# Nanobody design against a Flavobacteriaceae FCP1 homology domain-containing protein

Target, an FCP1 homology domain-containing protein from Flavobacteriaceae (possibly one domain of it): MHKTVQNIILGRNKLCLLDLDHTLIYGSYAPTEKTELLFEHSQYLKVYKRPFVEEFIDFLNHFYTHIIVYTTAKKDYANRICNDLGIHALKILTRQDCKQKNNTYYKMFKSEWAKTYNSIHIVDDSPNVWLDTEYYDKQITFVVPKEFRGEADDMELLKLKELIKNIQILSKKVRLHSLLLHGIIP

Starting nanobody (VHH), numbered sequentially like the target: QVQLVESGGGSVQAGGSLRLSCAASGKISSLEVMGWFRQAPGKEREGVAALFPSSGNTYYADSVKGRFTVSLDNAKNTVYLQMNSLKPEDTALYYCAADDSPPGRRFEAYEYDYWGQGTQVTVSA

Folding the sequences together gives this model.
């Protein structure tokens, strides 16, 4: 069996492009406590972790071949968050890796990812910041949580985990059906 | 390495006007964005206006559009916030903020590294 076909059947070479702010954490200047604190960035800026984030990160670390963090946040801030959350990222792309246009930042999808991975999930609360994704719509799935602002009763990451599992199940059924139609497997 | 000092806060009746000033000093040539935030007791620090010195572009939160105007005097390195048609809801501690790079989200306080001490604005009914 050809290596590429094996990877398609098994769903190997899955990439997660993972956002930080409003997806996994929230930086707040409010004086009252919100949810569980990840760290204090300053006397006034507290970084809160989204409920169930550790379970979610553990799931991501095991589910995907690779995780690439891609954030508009500054490098030191992003690195601290990834370290404290235990994200096993192949790469951390930060503000300096974004395209600046009209006083804001955009995340640039890279063609090398489409050449390397057969399934790519973009986990980001703000999907409209992604550019150059339109040529790869068959490989890209946007997984869009609601914006996190420190709510202690937020259940979104549990829902996202289940959604990702369901996408995988459906994708395996479609790939198996295609391989049967083309006579690659009996 | 950048210092921001606000002034011009005070008390005013609803419908009145105030002008806030933010004098910037230090390594200010590197600043890409300057803005105004406000924080009512117990609330989030929220952005109300942003100005980008190199382009002159300005941006406003929906709650203040048409009432507030941000401007920059390059000769004095001073950012102003003209606040007209003030409402009791505008009562807050107003902060000047700045950063060395454009923010990913203009009105989120976690995007800005430099802050002033704040100046109080109180709008009575």

All structures and binding effects here were predicted by computation, and none was measured.

Mutant 1. With Asp113Glu applied to the nanobody, predicted binding stayed about the same. Asp113, in CDR3, had formed a salt bridge with target Lys74, which the longer glutamate only grazed. Binder Asp100 picked up a salt bridge to that lysine, possibly compensating, and the backbone of binder Gly104 gained a hydrogen bond to target Thr104. The change was not kept.

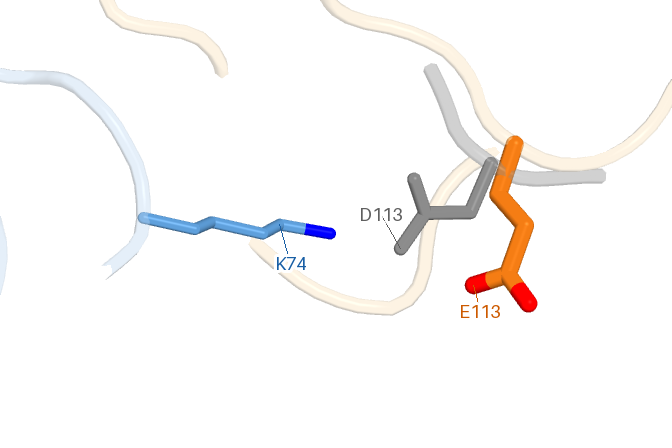
Asp113Glu beside target Lys74, with the old side chain in gray, the new one in orange and target residues in blue. Dashes in these pictures mark polar contacts in a single prediction; the discussion ignores those that don't recur across predictions.

Mutant 2. Phe52Arg/Pro103Met was predicted to bind far more loosely than the parent sequence. Phe52, in CDR2, had rested against target Asn103, while Pro103, in CDR3, had only brushed target Arg95 and Tyr105. The mutant could not be placed reliably on the target. Losing the aromatic ring or the proline's backbone constraint could have been responsible.

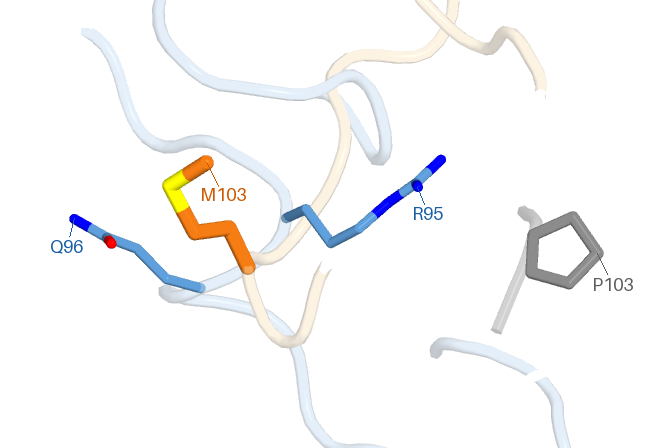
Pro103Met laid onto the parent's pose, with target Arg95 and Gln96.

Mutant 3. The Phe52Leu/Pro103Asn mutant showed greatly reduced predicted binding. Leucine kept binder position 52 hydrophobic, yet again no dependable complex emerged. Both this pair and the previous one removed the same ring and the same proline, so their effects could not be separated.

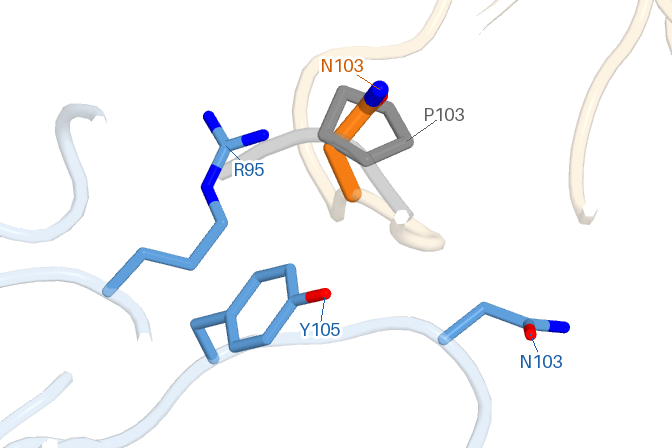
The binder's Pro103Asn change, with target Arg95, Asn103 and Tyr105.

Mutant 4. Modelled engagement of the target by Pro103Ala/Glu108Asn waned sharply. Glu108, in CDR3, had formed a salt bridge with target Arg149 while lying near the like-charged target Glu147. A neutral asparagine would remove both attraction and repulsion, but the proline was also gone, and the binding geometry was too uncertain to show which mattered.

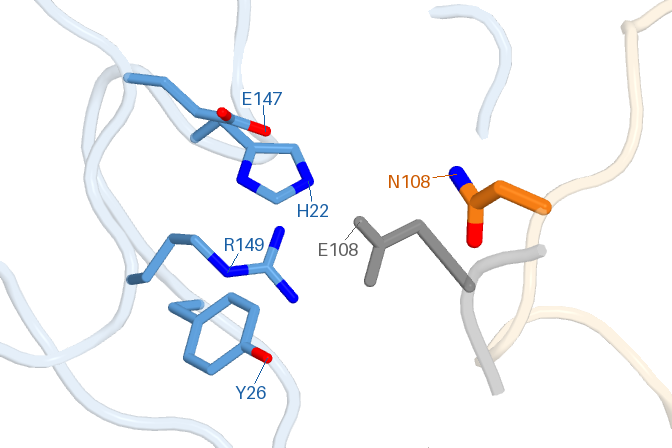
Glu108Asn laid onto the parent's pose, with target His22, Tyr26, Glu147 and Arg149.

Mutant 5. For Tyr112Phe, the prediction was that binding deteriorated. Either ring at this CDR3 position made only marginal contact with target Tyr29. Elsewhere, binder Asn57 and Tyr59 lost their hydrogen bonds to target Asn103, and binder Pro102 lost its packing against target Tyr105. Binder Arg106 gained contacts with target His22, Asp125 and Ser126. The missing hydroxyl may have acted indirectly, by shifting the loop.

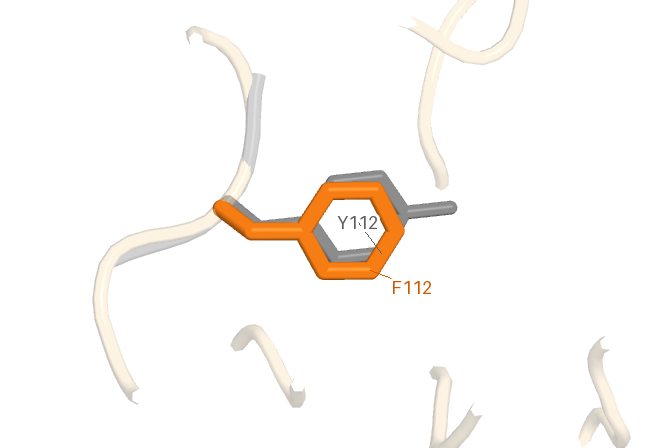
Tyr112Phe, with no target residue close enough to be drawn.

Mutant 6. When Asp99Ser was applied, predicted binding weakened greatly. Asp99, in CDR3, had formed salt bridges with both Lys74 and Arg95 of the target, whereas serine scarcely reached Lys74. This positively charged patch appeared to need a carboxylate here, for which a neutral hydroxyl was a poor substitute.

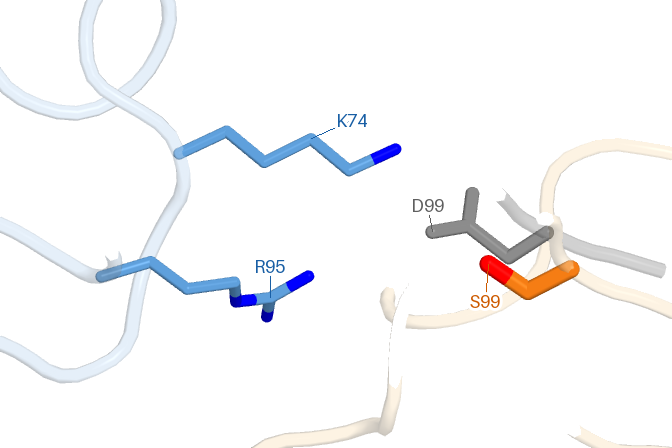
Asp99Ser with target Lys74 and Arg95.

Mutant 7. Arg106Phe was computed to be a far looser binder than the parent sequence. Arg106, in CDR3, had only skimmed target Asn102, Asn103 and Thr104, and the mutant had no trustworthy bound position. A hydrophobic ring may have suited this polar stretch poorly, but such light contacts did not explain so large a loss.

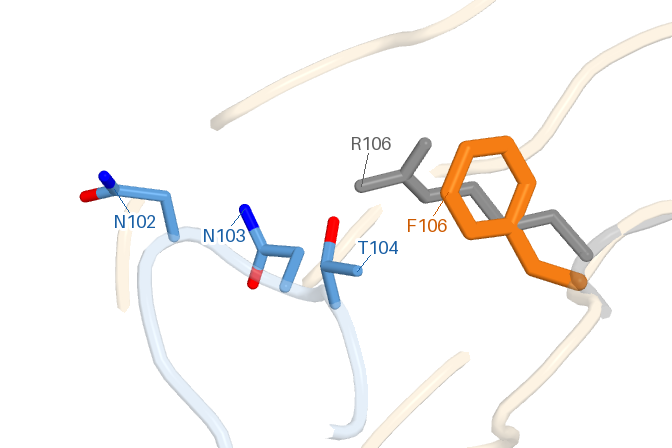
Arg106Phe with target Asn102, Asn103 and Thr104.

Mutant 8. The Arg105Tyr/Asp113Asn mutant showed much poorer predicted binding, with no reliable model of the complex. Arg105, in CDR3, had lain against and hydrogen-bonded to target His22, and formed salt bridges with target Asp125 and Glu147. Neutralizing it and Asp113, the partner of target Lys74, plausibly cost charge pairing at both sites, though neither change was isolated.

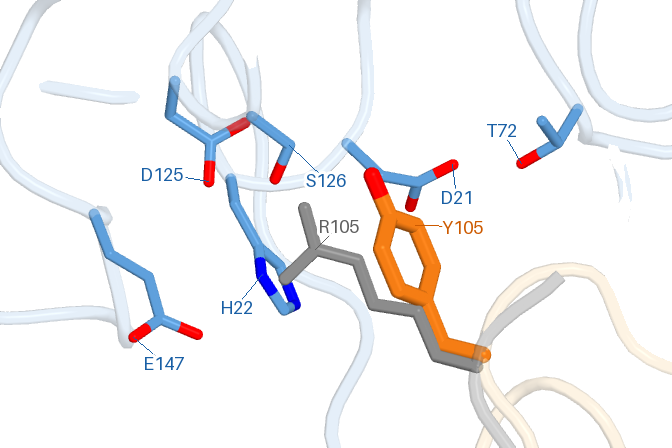
Arg105Tyr with target Asp21, His22, Thr72, Asp125, Ser126 and Glu147.

Mutant 9. Predicted engagement by Gly104Val/Tyr110Lys fell steeply, and the placement became uncertain. In CDR3, Tyr110 had nestled against target Asp21, His22, Gly27 and Leu45 and hydrogen-bonded to His22, while Gly104 lay lightly against target Thr72, Arg95 and Tyr105. Lysine lacks the ring's broad surface and valine restricts the backbone more than glycine, so either could have contributed.

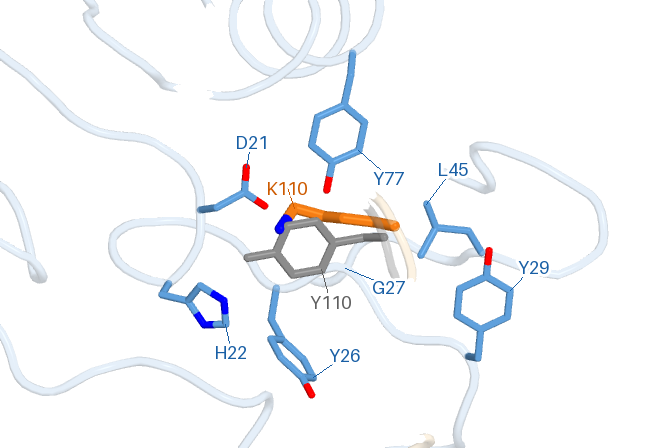
Tyr110Lys with target Asp21, His22, Tyr26, Gly27, Tyr29, Leu45 and Tyr77.

Mutant 10. The forecast for Arg106Asn was much weaker binding. The asparagine held no steady target contact. Binder framework residue Glu44 lost its contacts with target Ser28 and Ala30 and gained a salt bridge to target Arg149, while binder Ser101 gained a hydrogen bond to target Tyr105. Since both polar and aromatic replacements fared badly, arginine's charge or reach may have helped maintain the binding arrangement.

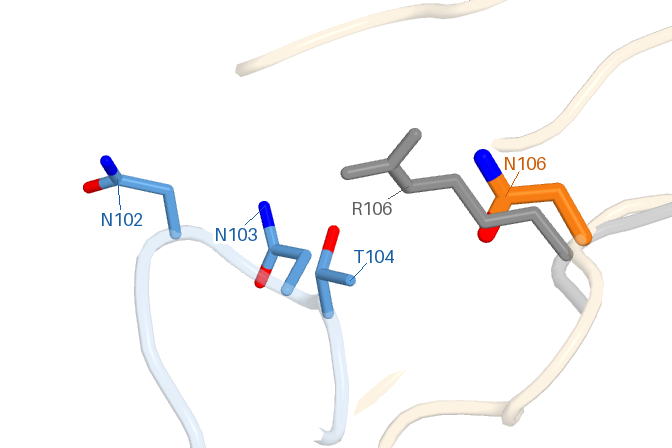
Arg106Asn with target Asn102, Asn103 and Thr104.

Mutant 11. With Ala109Tyr, binding was expected to weaken severely. The small methyl group of Ala109, in CDR3, had fitted against target Tyr29, as had binder framework residues Arg45 and Trp115. There was probably no room for another ring, although the mutant gave no credible complex in which to check this.

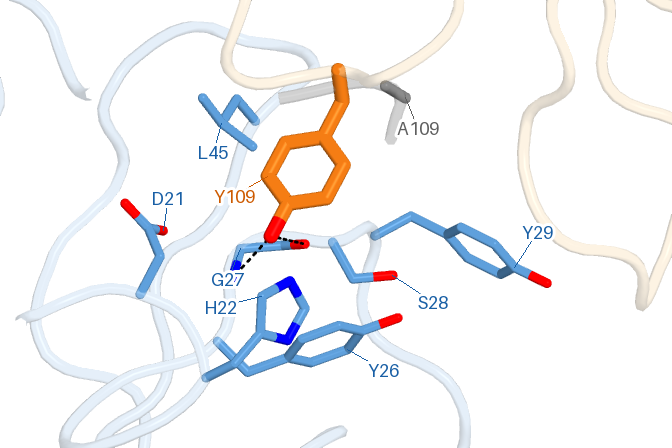
Ala109Tyr with target Asp21, His22, Tyr26, Gly27, Ser28, Tyr29 and Leu45.

Mutant 12. Asn57Ser was predicted to bind more tightly than the parent sequence. Asn57, in CDR2, had hydrogen-bonded to target Asn103, which the shorter serine hardly reached. However, the backbones of binder Pro103 and Gly104 gained hydrogen bonds to target Thr104, suggesting that the benefit came from a resettling of CDR3. This mutant became the parent sequence.

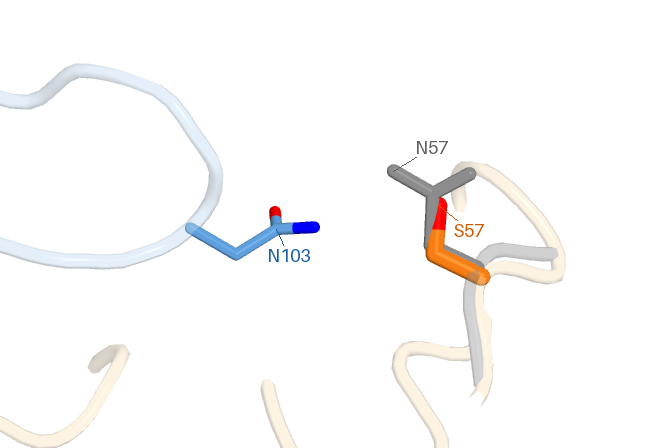
Asn57Ser with target Asn103.

Mutant 13. The Pro103Ile/Tyr110Ile mutant showed a large drop in predicted binding and no well-defined bound position. In the new parent, the backbone of Pro103 hydrogen-bonded to target Thr104, and Tyr110 retained its contacts around target His22. Isoleucine is hydrophobic but supplies neither proline's backbone ring nor tyrosine's flat face and hydroxyl, and either loss might have mattered.

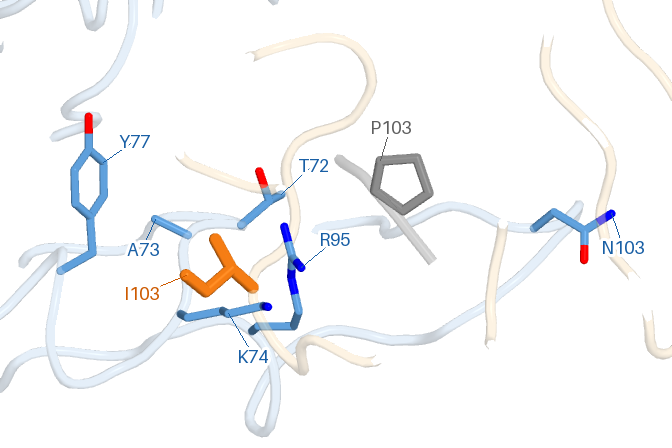
Pro103Ile laid onto the parent's pose, with target Thr72, Ala73, Lys74, Tyr77, Arg95 and Asn103.

Mutant 14. Modelled engagement by Ser57Asp/Pro102Val intensified. Asp57 restored a hydrogen bond to target Asn103, and binder Tyr59 gained packing against that residue. Val102, in CDR3, kept the proline's backbone hydrogen bonds to target Arg95 and Tyr105 and its packing against target Gln100, Asn103 and Tyr105, while also reaching target Thr104. Binder Pro103 lost its hydrogen bond to that threonine. Either change could have supplied the gain, and both were carried into the parent sequence.

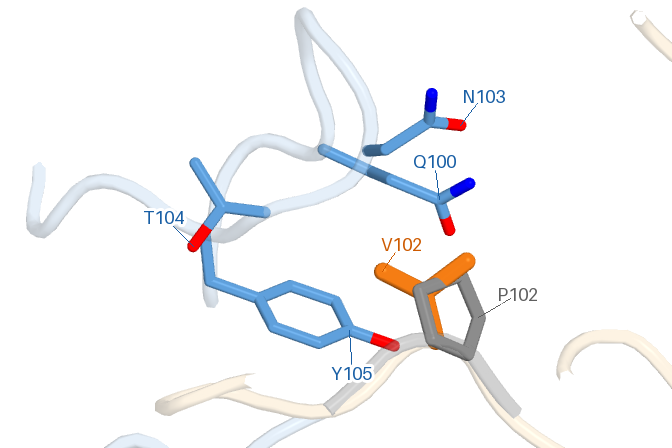
Pro102Val with target Gln100, Asn103, Thr104 and Tyr105.

Mutant 15. For Tyr110Ser/Tyr112Phe, predicted binding deteriorated drastically, leaving no convincing complex. Serine was presumably too small to cover the target surface around His22 and Leu45 as Tyr110 had. Tyr112Phe had already been unfavorable alone in an earlier parent, so the loss could not be assigned wholly to position 110.

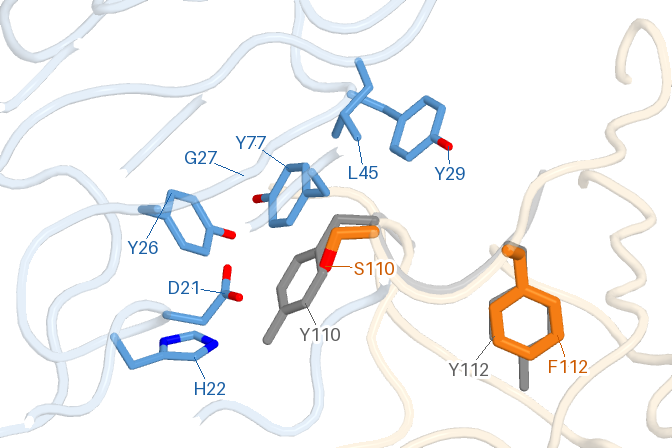
Tyr110Ser/Tyr112Phe with target Asp21, His22, Tyr26, Gly27, Tyr29, Leu45 and Tyr77.

Mutant 16. When Phe52Tyr was applied, predicted binding was essentially unchanged. Tyrosine lay against target Asn103 just as phenylalanine had. Binder Arg105 gained a hydrogen bond to target Ser126, and binder Arg106 moved its hydrogen bond from the backbone of target Asn102 to that of Asn103. Binder Val102 and Gly104 lost their contacts with target Thr104. These shifts seemed to balance, and the parent sequence was retained.

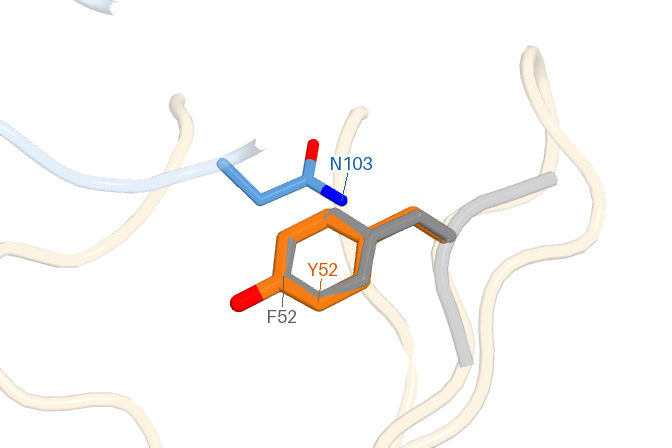
Phe52Tyr with target Asn103.

Mutant 17. Arg105Leu was predicted to bind far more loosely than the parent sequence. Leucine gave up the salt bridges to target Asp125 and Glu147 and only grazed target His22. Binder Val102 and Gly104 also lost contact with target Thr104, and binder Arg106 lost its hydrogen bond to target Asn102. This single change suggested that the acidic site needed a long, positive side chain, consistent with mutant 8.

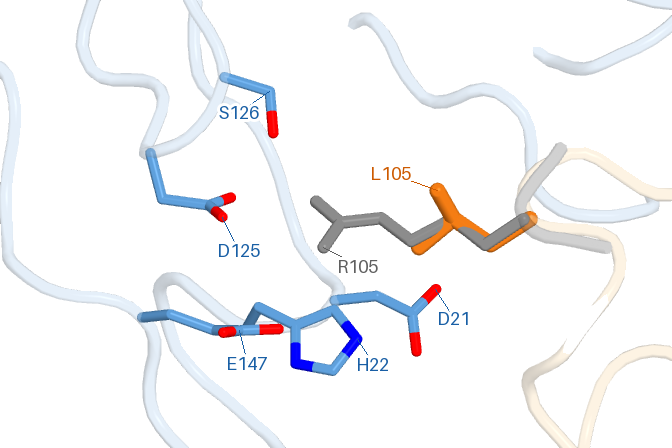
Arg105Leu with target Asp21, His22, Asp125, Ser126 and Glu147.

The best design was mutant 14, which differed from the start by Asn57Asp/Pro102Val. It was predicted to bind far better than the starting nanobody, with a confidently modelled interface.

Final sequence: QVQLVESGGGSVQAGGSLRLSCAASGKISSLEVMGWFRQAPGKEREGVAALFPSSGDTYYADSVKGRFTVSLDNAKNTVYLQMNSLKPEDTALYYCAADDSVPGRRFEAYEYDYWGQGTQVTVSA

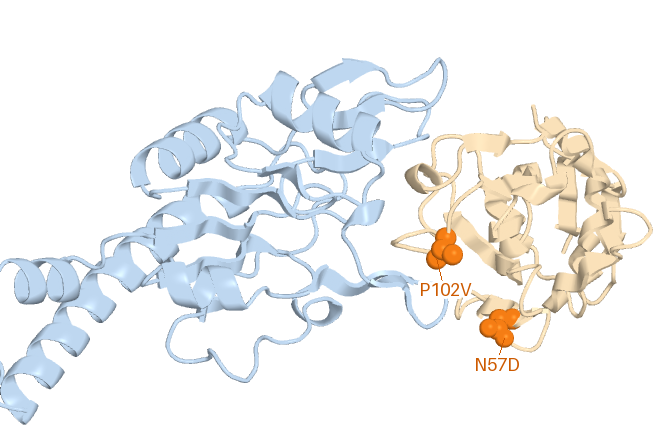
The whole final complex, with the target in pale blue, the binder in pale orange and the side chains that differ from the start as orange spheres.

Against this target, the predictions favored a CDR3 with complementary charges. Binder position 99 wanted a carboxylate facing target Lys74 and Arg95, and position 105 an arginine facing target Asp125 and Glu147. Binder Glu108, Glu111 and Asp113 added salt bridges to target Arg149, Arg95 and Lys74 respectively, with glutamate tolerated at 113.

Around target Tyr29, the models favored a small residue at binder position 109, supported by framework Gln39, Glu44, Arg45 and Trp115, with Tyr110 lying against target His22 and Leu45. Around target Asn103, they favored the binder's Asp57 and Val102 together, alongside Tyr59 and either phenylalanine or tyrosine at 52.

The predictions argued against neutralizing binder position 99 or 105, adding bulk at 109, or replacing Arg106 or Tyr112 despite their light contacts. Every mutant lacking binder Pro103 or Tyr110 also fared far worse, so both looked worth keeping, although neither was ever changed alone.